# Edits to a minibinder against a Clostridiaceae UspA domain

The target was a UspA domain-containing protein from a Clostridiaceae bacterium.

Target sequence: MKTRKQERKKTVLVWVTNPDACQSIVSAGRKLADDNKVELVIVSIQGSIKGDWNNRASDLKKLSEAAKSADAELTVVYSDDMYEAAHDTIKRFKPMIMVTGLPGNLGAGSFLEQIMNMAPGVPIYSVDMKENMKRLDTISLRIS

Starting binder sequence: MSEEEERRRQRRAERVFRNFIRKVAEKNGKLAFLSTKQAEELLRILELALETDDDEAFAPYLN

Folding the sequences together gives this model.
Amino acid sequence: MKTRKQERKKTVLVWVTNPDACQSIVSAGRKLADDNKVELVIVSIQGSIKGDWNNRASDLKKLSEAAKSADAELTVVYSDDMYEAAHDTIKRFKPMIMVTGLPGNLGAGSFLEQIMNMAPGVPIYSVDMKENMKRLDTISLRIS
Amino acid sequence: MSEEEERRRQRRAERVFRNFIRKVAEKNGKLAFLSTKQAEELLRILELALETDDDEAFAPYLN
């Protein structure tokens, strides 16, 4: 029996950098995933585990609990190559929408610019602690 | 429990954590992508590593 080519299921992908302050971002992601009838994935890219393993373990626990309460799949990636990790994550989950917290400094803005380039045409939203969403674009990140 | 024993358990737990991540990376070919189930398993193993003196329970992750 010939079947249709199965489309890979698209996701809403939430980038979490601070597990202590991710509830609004995850909640926004859950709503977007429900509205689009797709799965929700919470992703956190952590640096290599040199030095501060206690914080890494505590963060992992918080991420696991946040994913469970949002009925989301969790993926945690341990790598010092943020670009490679983000690239492989995007290929793995093929997000239709990406969600992140506020860019807190120039480093975060540079990372967000890179993921925009890796997934052209995929909207990225920042979400503040009051769940207000703003679509990010390349010009805004470069000028800020 | 003495400060030295607590520090020893902390170092053991750190080694377990690092070795778990390394083994996941080896299975995935390069990057350690921890799934939901692997995160839960690691957290359980770390709790045991901090609470027991029995190194045999963590042998796969001590090298």
């Amino acid at each position: 029996m010939k079947t249709r080519k199965q489309e890979r299921k698209k996701t809403v992908l939430v980038w979490v950098t601070n597990p202590d302050a991710c509830q609004s971002i995850v909640s926004a992601g859950r709503k977007l995933a429900d509205d689009n009838k797709v799965e929700l994935v919470i992703v956190s890219i952590q640096g290599s585990i040199k030095g501060d393993w206690n914080n890494r373990a505590s963060d992992l626990k918080k991420l696991s609990e946040a994913a469970k309460s949002a009925d989301a799949e969790l993926t945690v990636v341990y790598s010092d190559d943020m670009y490679e990790a983000a690239h492989d994550t995007i290929k793995r989950f093929k997000p239709m929408i990406m969600v992140t917290g506020l860019p807190g400094n120039l480093g975060a803005g540079s990372f967000l610019e890179q993921i925009m380039n890796m997934a052209p045409g995929v909207p990225i939203y920042s979400v503040d602690m009051k769940e207000n969403m703003k679509r990010l674009d390349t010009i805004s990140l470069r000028i800020s | 429990m003495s400060e030295e024993e607590e520090r020893r358990r902390q170092r053991r737990a750190e080694r377990v954590f690092r070795n778990f991540i390394r083994k996941v990376a080896e299975k995935n070919g390069k990057l350690a992508f921890l799934s939901t189930k692997q995160a839960e398993e690691l957290l359980r193993i770390l709790e045991l590593a901090l609470e027991t003196d029995d190194d045999e329970a963590f042998a796969p992750y001590l090298n």

All structures and binding outcomes were computed predictions, not measurements.

## F20A

Replacing F with A at position 20, in the binder's first helix, was predicted to be severely damaging. Neither side chain made steady contact with the target, so direct contacts did not explain the loss. The ring may have supported the binder's own fold.

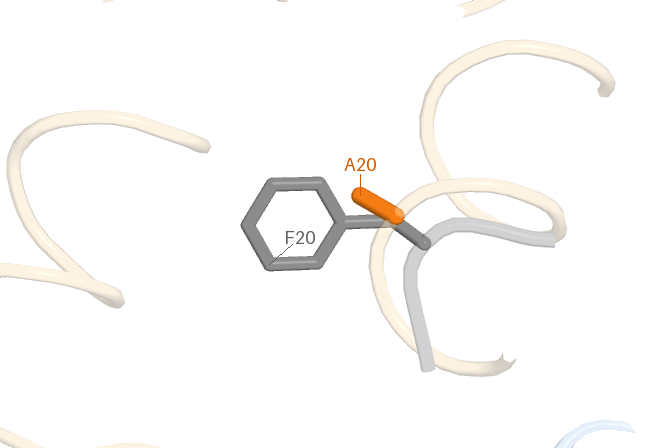
Binder edit F20A, with no target residue close enough to draw; close-ups show old side chains in gray, new ones in orange and target residues in blue. Dashes in these pictures mark polar contacts in a single prediction; only those that persist from model to model count as bonds in the text.

## L43I

L to I at position 43, in the second helix, was predicted to be tolerated. Both side chains packed against target L60 and K61, suggesting that this patch accepted either hydrophobic shape. The starting design remained the parent.

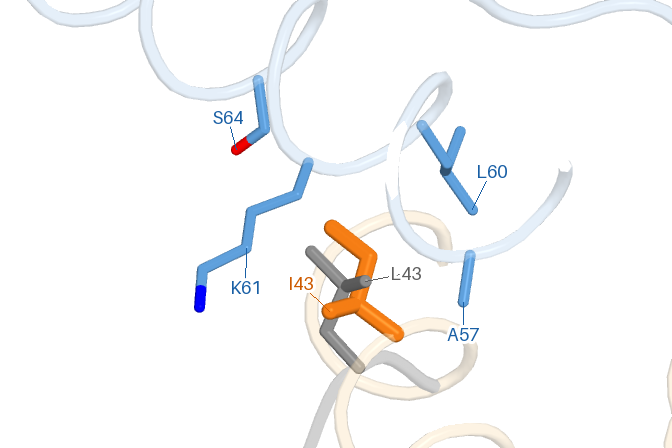
Binder edit L43I with target A57, L60, K61 and S64.

## L34F

The calculation strongly disfavored L to F at position 34, in the loop between the helices. The ring kept the backbone hydrogen bond to target V76 and the packing on Y78, and added packing on V76. However, binder Q10 lost its bond to target N54 and other first-helix contacts shifted, so the extra bulk may have disturbed the fit.

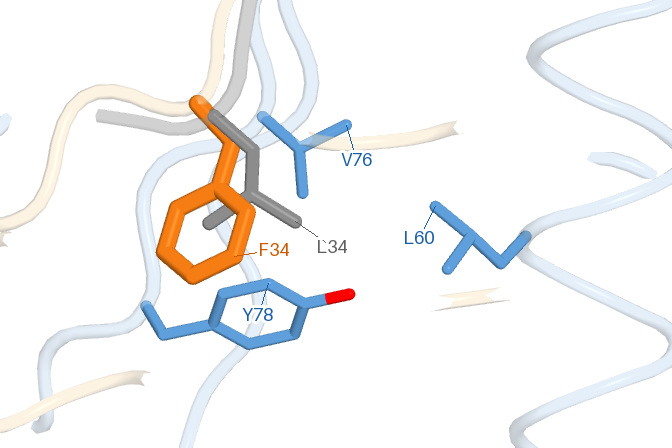
Binder edit L34F with target L60, V76 and Y78.

## R18Q and S35Y

R to Q at position 18 with S to Y at position 35 left the ranking essentially unchanged. In the first helix, Q18 still packed on target I49 but lacked the arginine's hydrogen bond to its backbone. In the loop, where serine had only grazed the target, Y35 lay against T75 and hydrogen-bonded to R92. Gain and loss may have cancelled, and neither edit was kept.

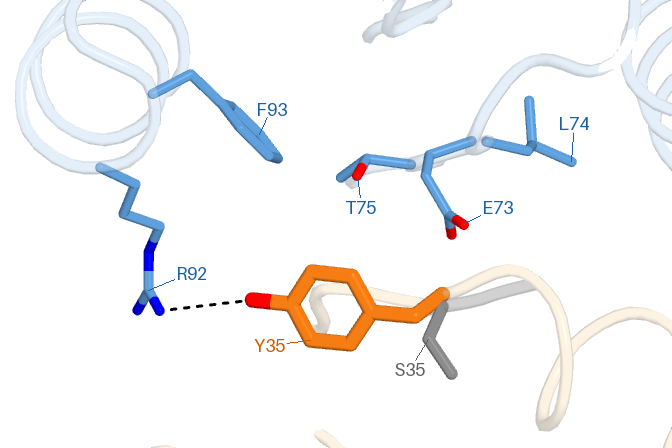
Binder edit S35Y with target E73, L74, T75, R92 and F93.

## L34R and L43E

A design combining L to R at position 34 and L to E at position 43 ranked far worse. R34 lost the backbone bond to target V76 and the packing on Y78, settling against T75 and the like-charged R92. E43 still touched target L60 and K61, but brought a charge to a partly hydrophobic patch. Disrupted loop pairing was a plausible cause, although the edits were not separated.

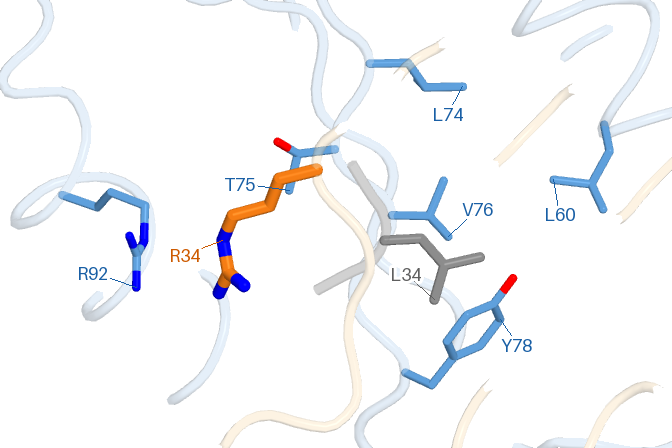
Binder edit L34R with target L60, L74, T75, V76, Y78 and R92.

## E14K and F33Y

Together, E to K at position 14 and F to Y at position 33 were predicted to be highly damaging. K14, in the first helix, packed on target W53 as glutamate had. In the loop, F33 had covered target T75, V77, D88, T89 and R92. Y33 packed only on V77 and R92 and hydrogen-bonded to the T89 backbone. Either the added hydroxyl or the charge reversal could have been responsible.

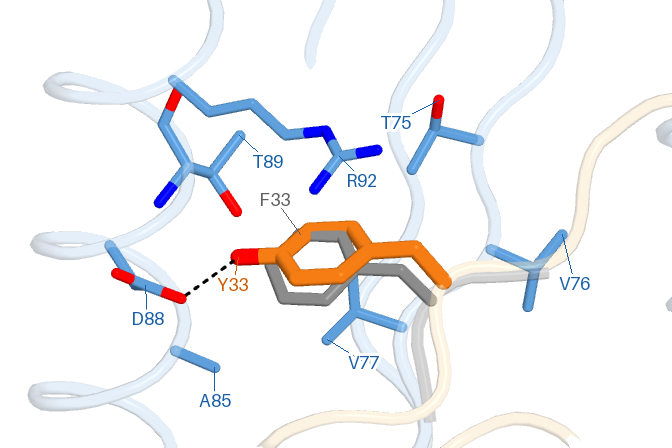
Binder edit F33Y with target T75, V76, V77, A85, D88, T89 and R92.

## K37R

K to R at position 37, in the second helix, was predicted to be advantageous, and this design became the parent. Neither residue touched the target steadily. Elsewhere, binder E6 replaced Q10 in bonding to target N54, Q10 bonded to the W53 backbone, and binder L34 gained packing on V76. These distant shifts offered no clear explanation.

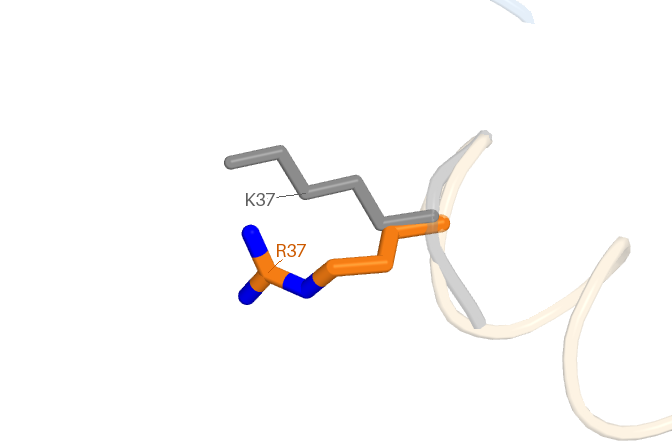
Binder edit K37R, with no target residue close enough to draw.

## S35N and N63Q

The calculation was indifferent to S to N at position 35 paired with N to Q at position 63. N35 only brushed target L74, as serine had, and the binder's last residue had no stable contact in either form. These polar exchanges at the margins were not retained.

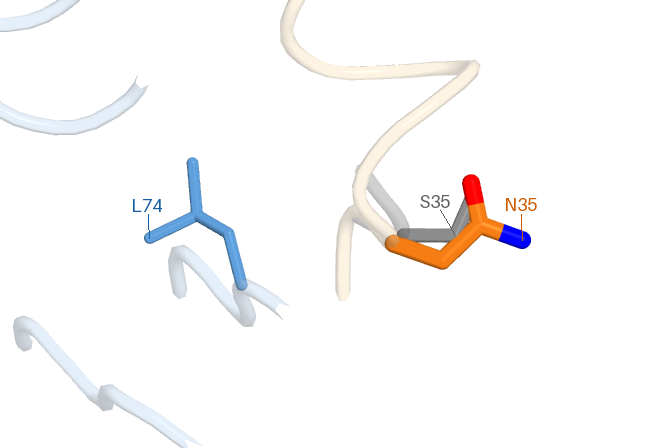
Binder edit S35N with target L74.

## L50F

L to F at position 50, late in the second helix, ranked worse than the parent. Both residues packed on target W53 and N54, so the contacts alone did not account for the decline. The rigid ring may have been too large for this spot.

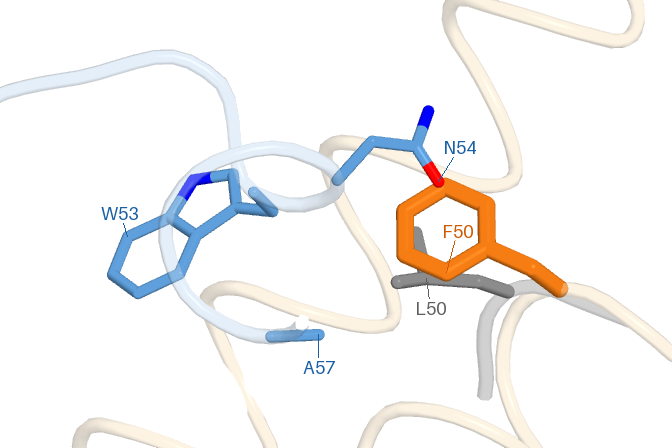
Binder edit L50F with target W53, N54 and A57.

## F33N and L50I

F to N at position 33 with L to I at position 50 was predicted to be tolerated, but was not carried forward. The small, polar N33 gave up the ring's packing on target V77, D88, T89 and R92. I50 kept target W53 but lost N54, while binder Q10 rearranged its bonds to W53. Despite its broad contact, the ring at position 33 appeared dispensable in this combination.

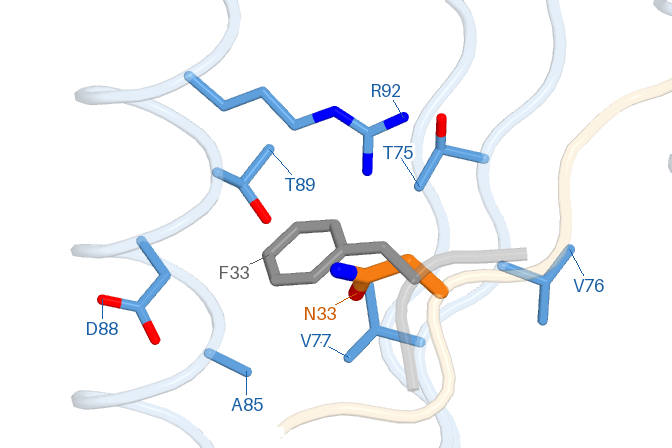
Binder edit F33N with target T75, V76, V77, A85, D88, T89 and R92.

## L31E

L to E at position 31, in the loop, ranked about level with the parent and was not kept. Leucine had packed on target A85 and D88, whereas glutamate lay against V77 and S79, near the acidic E84 and D88. Any repulsion was apparently mild or offset by new packing from binder F17 and I21.

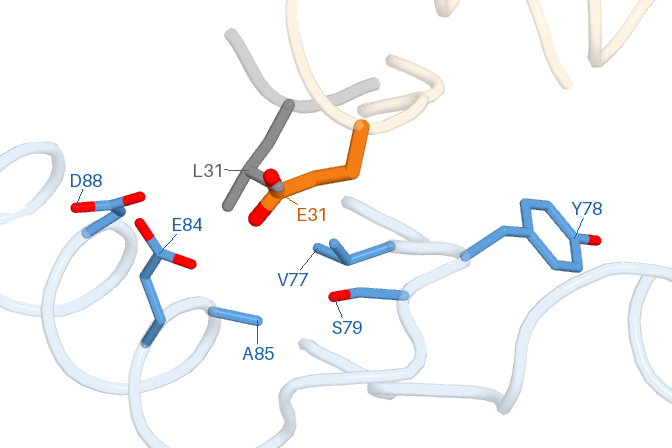
Binder edit L31E with target V77, Y78, S79, E84, A85 and D88.

## T36S and D53G

The calculation favored T to S at position 36 combined with D to G at position 53, and both edits joined K37R in the parent. At the start of the second helix, S36 kept one hydrogen bond to the target L74 backbone, but lost the backbone-to-backbone bond and the bond to E73. Binder position 53, in a loop, had no steady contact before or after. Elsewhere, binder Q10 formed new bonds to target W53, and binder E14 bonded to the target G51 backbone. The gain may have been indirect and could not be assigned to either edit.

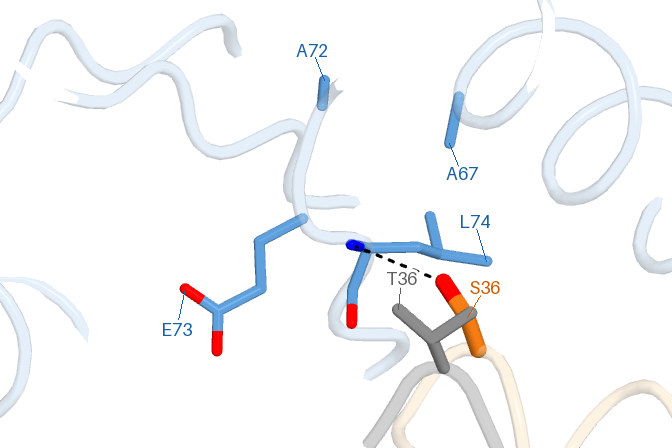
Binder edit T36S with target A67, A72, E73 and L74.

## F17P

F to P at position 17, in the first helix, was strongly disfavored by the calculation. Phenylalanine had spanned target I49, W53, R56, A57 and Y78. Proline reached only W53, and binder Q10 also lost its hold on that residue. Besides removing a large hydrophobic surface, proline probably distorted the helix, since it lacks a backbone amide hydrogen.

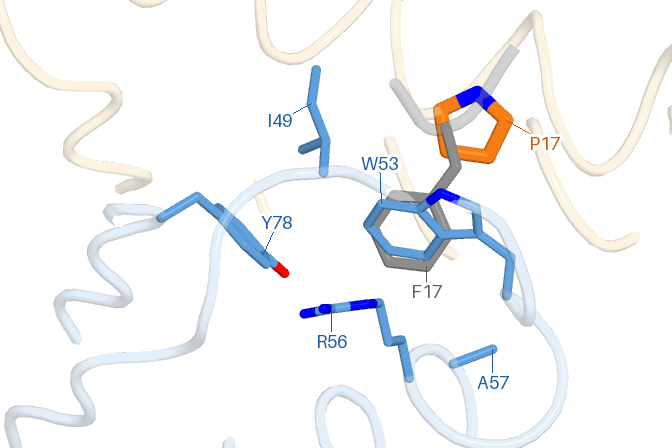
Binder edit F17P with target I49, W53, R56, A57 and Y78.

## Q10K

Changing Q to K at position 10, in the first helix, was predicted to be damaging. Glutamine had hydrogen-bonded to target W53 and N54 and packed on W53. Lysine scarcely reached W53, and binder E14 lost contact with target G51. An amide can both donate and accept hydrogen bonds, which probably suited this site better than a charged amine.

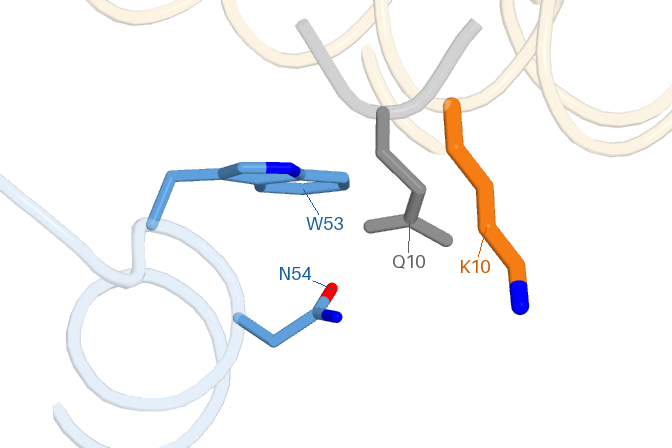
Binder edit Q10K with target W53 and N54.

## F17Y and E40D

The design carrying F to Y at position 17 and E to D at position 40 ranked worse. Y17 retained target W53 and R56 but lost I49, A57 and Y78, and binder Q10 lost its contacts with W53. D40, in the second helix, preserved the salt bridge to target K68 and added a hydrogen bond to S64. A hydroxyl in the largely hydrophobic site around position 17 was the likelier cause, though it was not tested alone.

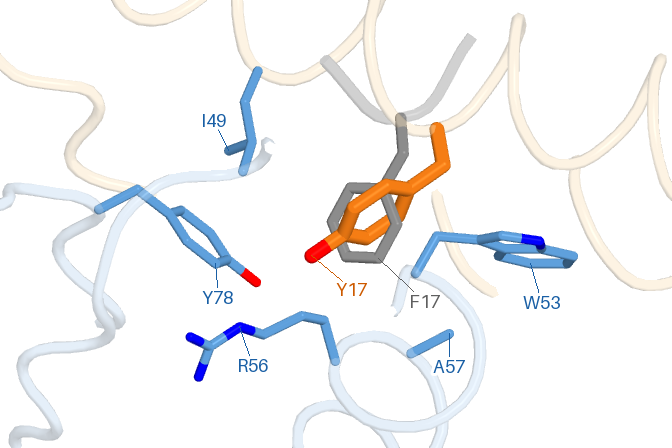
Binder edit F17Y with target I49, W53, R56, A57 and Y78.

## E14R and A32P

E to R at position 14 together with A to P at position 32 was disfavored by the calculation. R14 kept packing on target W53 but lost I49 and G51, including the hydrogen bond. In the loop, P32 lost alanine's backbone bond to target Y78, consistent with proline's inability to donate one. Either loss could have contributed.

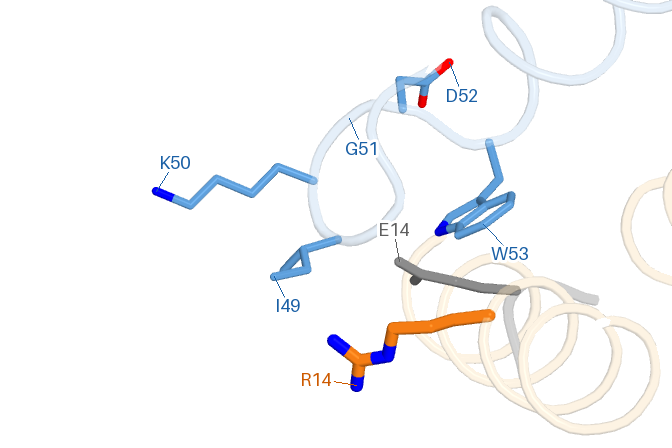
Binder edit E14R with target I49, K50, G51, D52 and W53.

## E14K and F33Y on the updated parent

On this parent, E to K at position 14 with F to Y at position 33 again ranked far worse. K14 touched only target W53, losing I49 and G51. Y33 kept target T75, V77 and R92, lost D88, and once more bonded to the T89 backbone. As before, the new hydrogen bond did not rescue the pair.

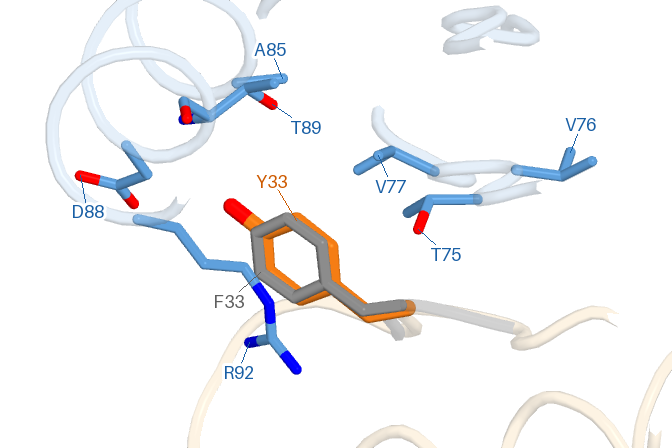
Binder edit F33Y with target T75, V76, V77, A85, D88, T89 and R92.

## E14Q

E to Q at position 14 was predicted to be tolerated, and the parent stayed unchanged. Q14 kept only target W53, while binder L34 gained packing on target L60 and V76. Losing the I49 and G51 contacts was therefore not costly in itself. This suggested that the K14 and R14 designs suffered from their positive charge or their accompanying edits.

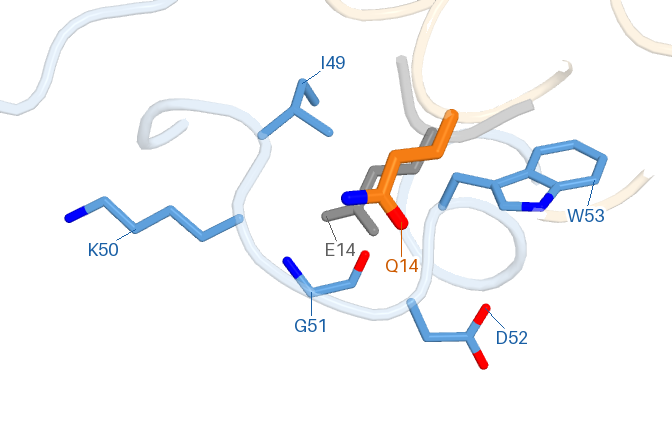
Binder edit E14Q with target I49, K50, G51, D52 and W53.

## Final design and target preferences

The best design carried T36S, K37R and D53G, and ranked better than the start, with a confidently predicted interface.

Final binder sequence: MSEEEERRRQRRAERVFRNFIRKVAEKNGKLAFLSSRQAEELLRILELALETGDDEAFAPYLN

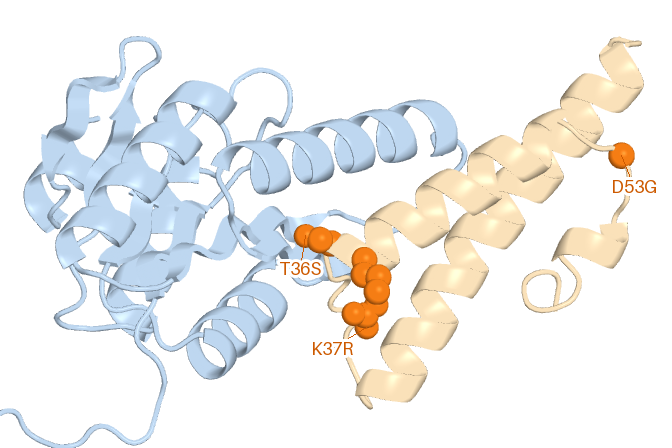
The final complex, with the target in pale blue, the binder in pale orange and side chains that differ from the start as orange spheres.

The predictions favored hydrophobic packing around target W53, Y78 and L60. Phenylalanine suited binder position 17, and the hydrogen-bonding Q10 outperformed lysine beside target W53 and N54. Aliphatic residues suited the second helix, with L or I at position 43 and leucine rather than phenylalanine at position 50. F20 mattered despite lying outside the interface.

The calculation also favored a loop that paired with the target strand, through backbone bonds from binder A32 to Y78 and from binder L34 to V76. Leucine was the best residue tried at position 34. Positions 31 and 35 were more permissive, and position 14 accepted E or Q.

The predictions argued against proline at position 17 and an aromatic ring at position 34. Less certainly, because these edits came in pairs, they disfavored tyrosine at 17 or 33, proline at 32, positive charge at 14 or 34, and glutamate at 43. Both predicted improvements arose without new contacts from the edited residues, so added contact alone was a poor guide.